A binder for this site on the DUF4145 domain-containing protein from Mycobacteriaceae has to cover a helical patch of leucine, methionine and aromatic side chains while accommodating the histidines and charged groups around it. All structures and binding effects here are computed, and none has been checked by experiment.

Target sequence: MTEESTRSKMPISYSELALLEPKAAVLLMFNHLEGLLKRSFKHQYPDERQPDNVAALTKKLVSKGVIDARLKGRLDDLRERRNRIAHDDPRVTHQEADHYFNSLGDALHELTHTSLYR

Starting minibinder, 88 residues: NLVVIAIKFLANAFKKYRKFKNNKPLVRKEAKSDLKEFFKAVGYDDEELLEEFFEEIDFVIDNSDNVGSVIFLLFSIGEEIVEKKEEQ

Each mutant of the binder is built on and compared with the reference, the best design so far.

V3Y+S69H changes a helix 1 valine lying against target L36, R39 and S40, and a helix 4 serine that touches target Y14 and hydrogen-bonds to S15. The predicted gain is large, and this becomes the reference. Y3 trades target L36 for H43, while H69 meets target L19. Both rings may cover surface that shorter side chains miss, though their contributions cannot be separated.

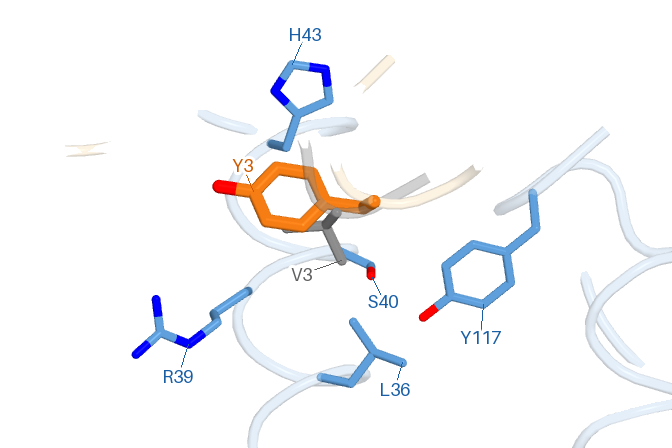
V3Y beside target L36, R39, S40 and H43, with the old side chain gray, the new one orange and target residues blue. Each close-up shows one of several predicted models, with close polar atoms joined by dashes; the description keeps to bonds found in a majority of the models.

N1A+F53A trims an asparagine that grazes target H43 and a helix 3 phenylalanine with no lasting target contact. Predicted affinity decreases. Neither alanine engages the target, and salt bridges to target D106 and R39 disappear. Removing the ring may disturb the binder's own packing.

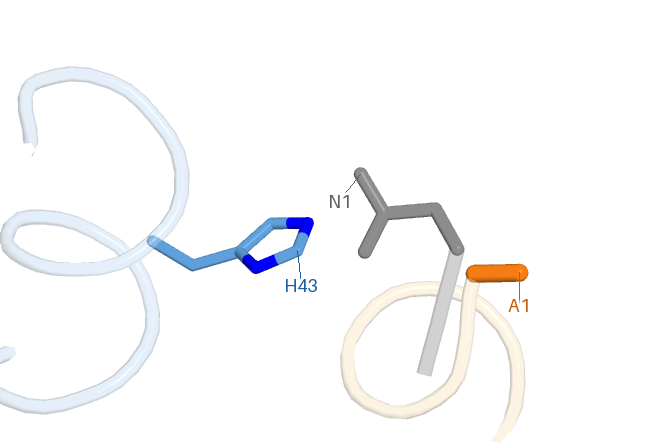
N1A near target H43.

K8T+E52L replaces a lysine brushing target T112 and Y117 and a glutamate outside the interface. The prediction is essentially unchanged, so the reference stays. Neither new residue holds a contact, which suggests that little is at stake in these swaps.

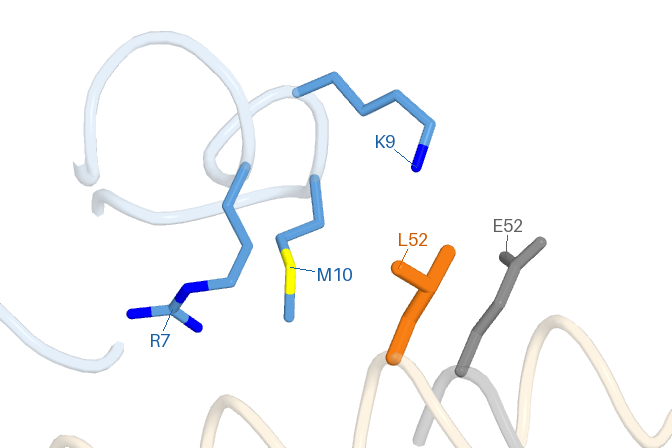
E52L with target R7, K9 and M10.

In L10M+S76R, the old leucine just reaches target L36 and L108, and the serine just reaches target H32. The mutant comes out behind in the prediction. The methionine remains marginal, while R76 meets target M10 and sits near target R7, where repulsion between positive charges is a plausible cost.

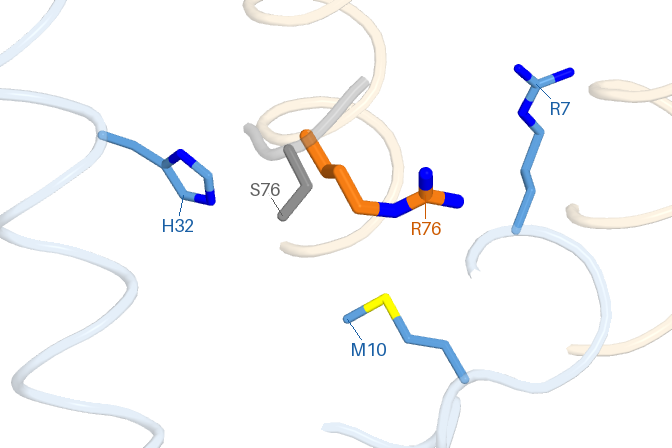
S76R with target R7, M10 and H32.

A11I+H69M alters residues resting on target L108 and L19, respectively. The modelled interaction gets much weaker. I11 extends to target H109 and T112, but M69 finds no steady partner. Crowding by the branched isoleucine, loss of the histidine, or both could be responsible.

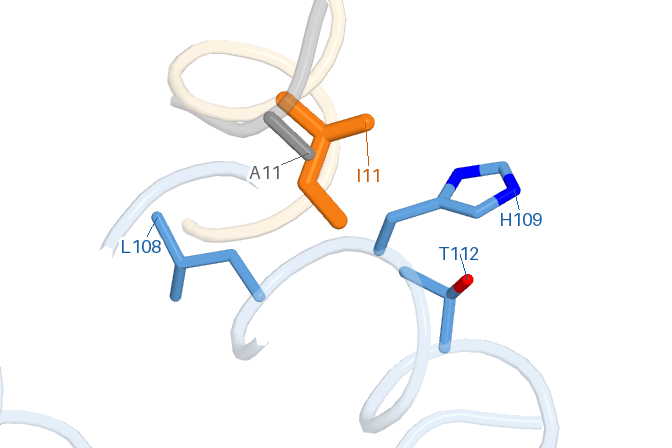
A11I beside target L108, H109 and T112.

I77F+E79V changes two helix 4 residues, an isoleucine without a target partner and a glutamate hydrogen-bonded to target H32. Predicted affinity increases, and both changes are kept. F77 reaches target Y14, and V79 stays against target H32 without the bond. Binder E56 also gains hydrogen bonds to the backbone of target Y14 and S15 and to the S15 side chain, so a better fit along this edge may explain the gain.

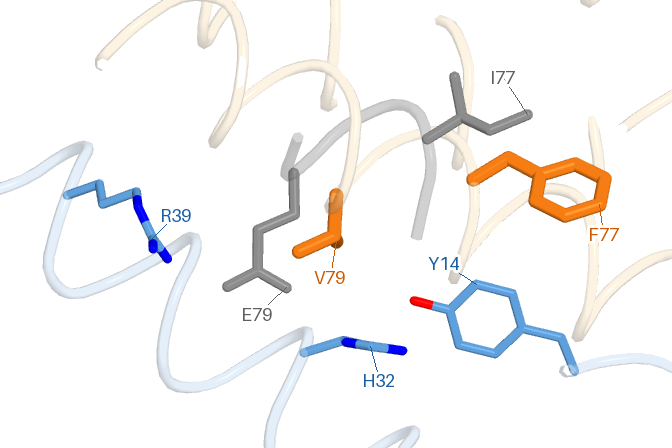
I77F+E79V with target Y14, H32 and R39.

V4F+R18Q replaces a valine against target Y117 and an arginine salt-bridged to target D106. The result is a predicted loss. F4 adds target R118, and Q18 hydrogen-bonds to target N102, but these contacts may not repay the lost charge pair.

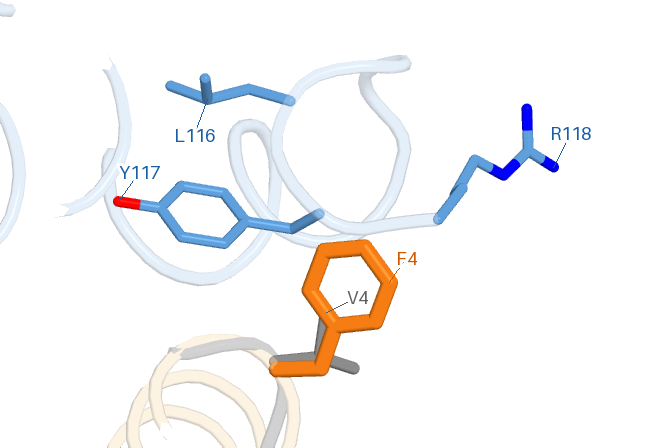
V4F beside target L116, Y117 and R118.

K8Q+E56P changes the lysine skimming target T112 and Y117 and the helix 3 glutamate bonded to target Y14 and S15. The modelled interaction weakens. Q8 stays peripheral, while P56 lies against target P11 and I12, and binder F77 and E80 lose their hold on target Y14. Proline cannot reproduce the carboxylate's hydrogen bonds and may also distort the helix.

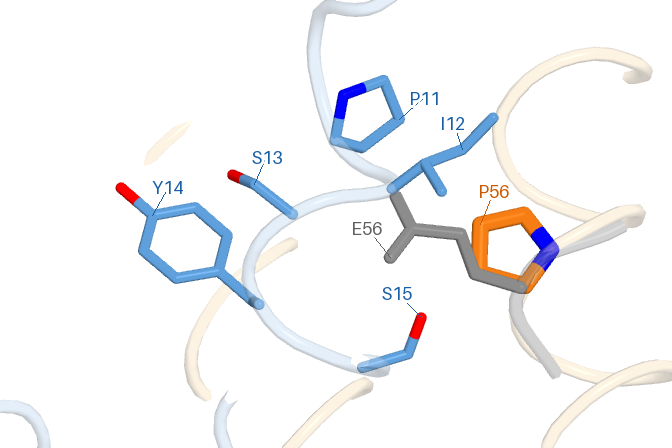
E56P with target P11, I12, Y14 and S15.

K8F+F59Y+L73K alters that same lysine, a phenylalanine on target L19, and a leucine on target Y14 and S15. This mutant falls behind in the prediction. F8 touches target T112, Y59 disengages, and K73 keeps only target S15. Binder E56 loses its hydrogen bonds too, suggesting that nonpolar packing helps position them.

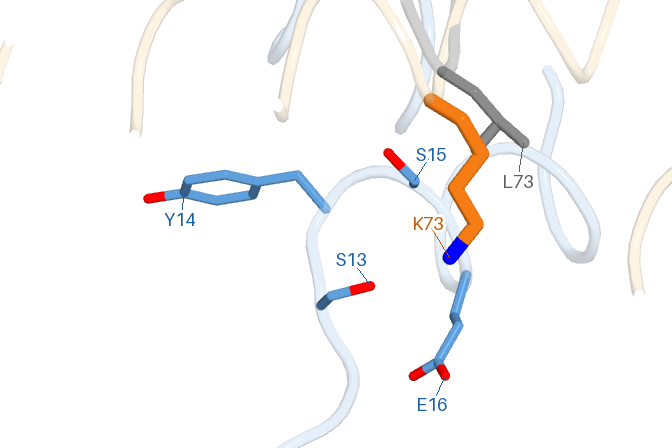
L73K with target S13, Y14, S15 and E16.

In S64T+G68R+L73F, the serine grazes target L19, the glycine grazes target D98 and F101, and the leucine covers target Y14 and S15. Predicted affinity drops. R68 forms a salt bridge with target D98 and a hydrogen bond to H94, yet F73 loses target Y14, and binder E56 loses its bonds to the target backbone. Damage along that edge may outweigh what the arginine adds.

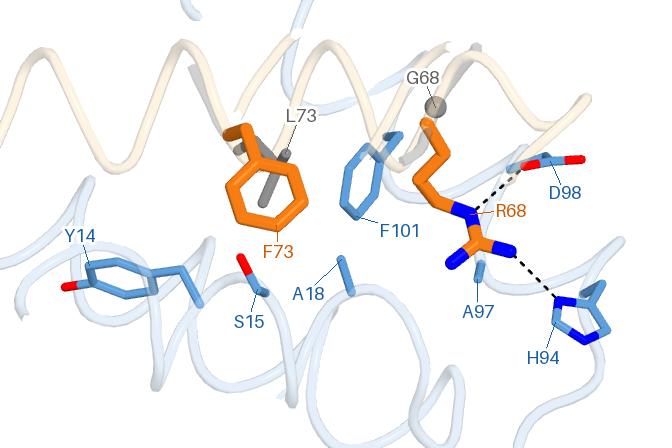
G68R+L73F with target Y14, S15, H94, D98 and F101.

Y3N+S76N replaces the tyrosine against target R39, S40 and H43, and a serine that now touches target Y14 and hydrogen-bonds to H32. A predicted loss follows. N3 contacts target L36, R39 and S40, and N76 keeps the hydrogen bond but packs less against target H32. Losing the ring or enlarging the snug serine could each worsen the fit.

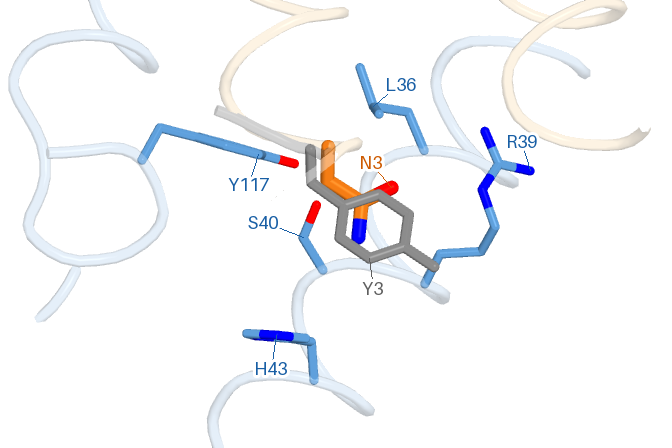
Y3N beside target L36, R39, S40 and H43.

K8E+L73Y+E83Y changes the peripheral lysine, the leucine on target Y14 and S15, and a glutamate paired with target R39. The modelled interaction gets weaker, and the binder shifts. E8 only brushes target T112, Y73 turns to target A25 and M29, and Y83 lies on target L36 and R39 without a salt bridge. As in both other mutants lacking L73, binder E56 loses its bonds to the target backbone, hinting that the leucine supports them.

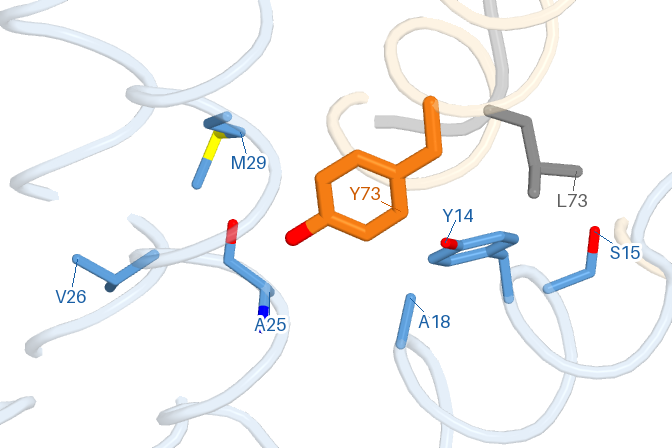
L73Y with target Y14, S15, A25 and M29.

I7A+I71F shortens a helix 1 isoleucine touching target L108, T112 and Y117, and enlarges one in helix 4 with no steady contact. It comes out ahead in the prediction and becomes the reference. A7 keeps only target Y117, while F71 reaches target M29 and G105. Binder F14 leaves target F101, L104 and L108, so the hydrophobic center seems to repack, perhaps with the smaller residue making room for the larger.

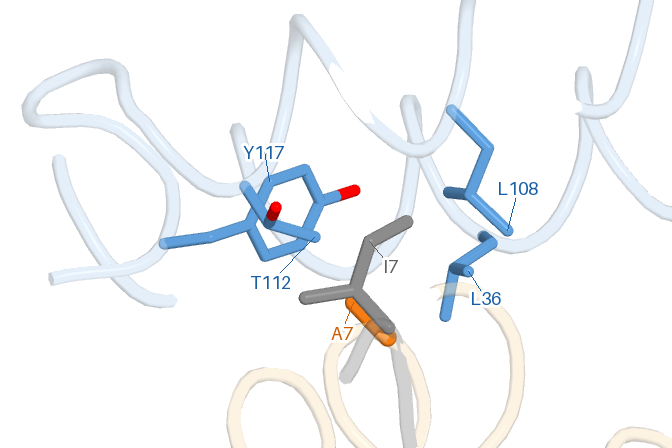
I7A with target L36, L108, T112 and Y117.

A11Y+N63F puts rings in place of the alanine on target L108 and an asparagine skimming target L19. The predicted loss is large. Y11 hydrogen-bonds to target H109, and F63 scarcely reaches target A18. Binder N1 and Y3 lose target H43 and L36, respectively, as might happen if added bulk displaces helix 1.

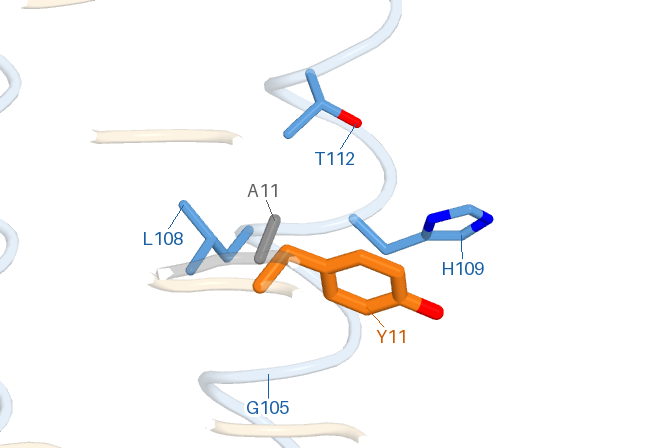
A11Y beside target G105, L108, H109 and T112.

A11E+K15R+R18E changes helix 1 residues that meet target L108, H109 and D106, in that order. Predicted affinity holds about level, and the reference stands. E11 hydrogen-bonds to target H109, which R15 also touches, while E18 loses the salt bridge. Gains and losses may cancel, and position 11 appears able to accept a longer, flexible side chain.

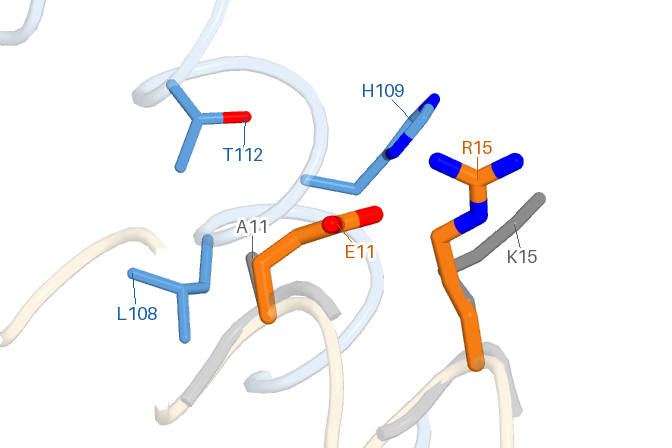
A11E+K15R with target L108, H109 and T112.

F14Y+S64T+N66K alters a phenylalanine on target N102, G105 and D106, a loop serine grazing target L19, and a loop asparagine hydrogen-bonded to target D98. The modelled interaction gets stronger, and all three changes enter the reference. Binder Y14 keeps the ring's contacts and adds hydrogen bonds to target D106 and the N102 backbone. T64 settles on target L19, and K66 lies against target D98, which now bonds to the backbone of binder G68. The added hydroxyl plausibly suits its polar surroundings, although the loop changes may share the credit.

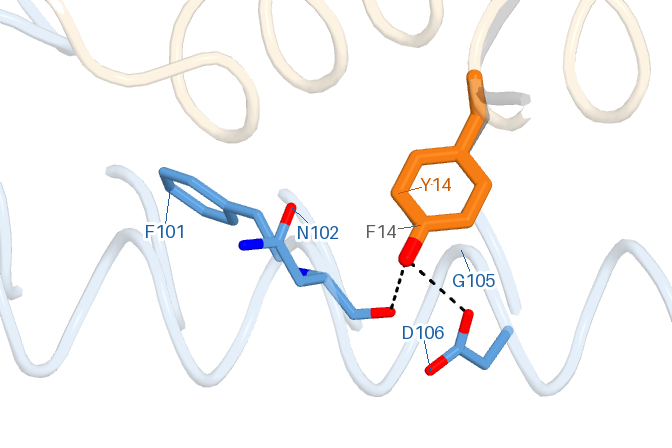
F14Y beside target F101, N102, G105 and D106.

V60Q+N63I replaces a helix 3 valine on target S15 and L19 and an asparagine now resting on target L19. Predicted affinity decreases sharply. Q60 makes only glancing contact, I63 has no steady partner, and binder T64 also leaves target L19. Uncovering that leucine is a likely cause.

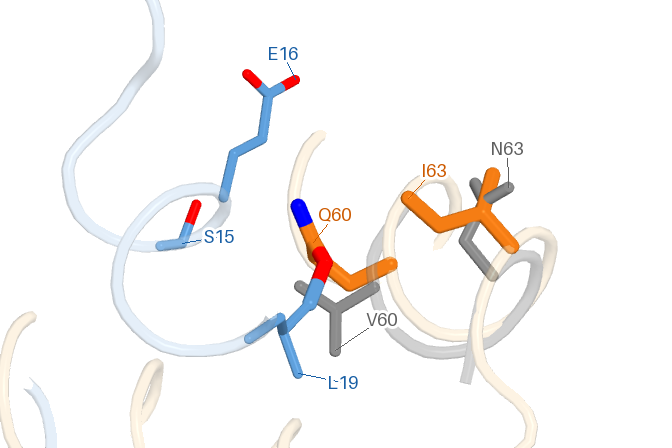
V60Q+N63I with target S15, E16 and L19, the old binder laid onto the new pose.

The best design overall carries V3Y+I7A+F14Y+S64T+N66K+S69H+I71F+I77F+E79V. It shows a large predicted gain over the start, and its interface is modelled with confidence.

Final sequence: NLYVIAAKFLANAYKKYRKFKNNKPLVRKEAKSDLKEFFKAVGYDDEELLEEFFEEIDFVIDNTDKVGHVFFLLFSFGVEIVEKKEEQ

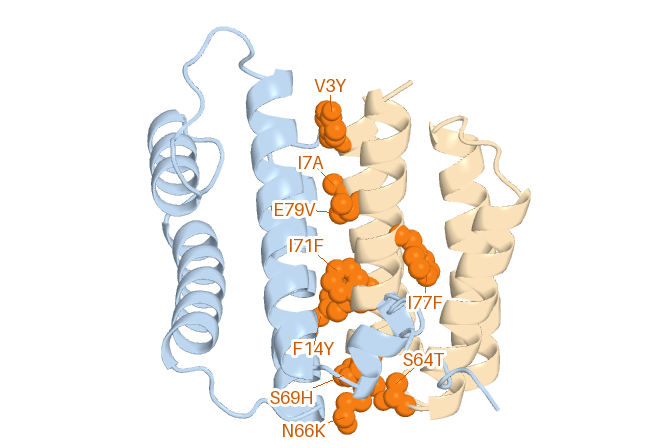
The final complex, with the target pale blue, the binder pale orange and side chains that differ from the start as orange spheres.

The predictions favor a hydrophobic, largely aromatic face on helix 4. Binder F71, F72 and F75 surround target M29, L73 and F77 cover target Y14, and compact S76 and V79 sit against target H32. At the rim they favor rings with polar groups: binder Y3 by target H43, binder Y14 by target N102 and D106, and binder H69 by target H94. Complementary charges accompany these, with binder R18 facing target D106, and binder E83 and E86 facing target R39.

Favored designs also keep a carboxylate at binder position 56 for the backbone of target Y14 and S15, with binder F59, V60, N63 and T64 covering target L19. Because every mutant combines changes, advice on single positions remains an inference. Within that limit, the predictions argue against replacing L73, and against proline at 56, glutamine at 60, a positive charge at 76, and branched or aromatic hydrophobic bulk at 11 or 63.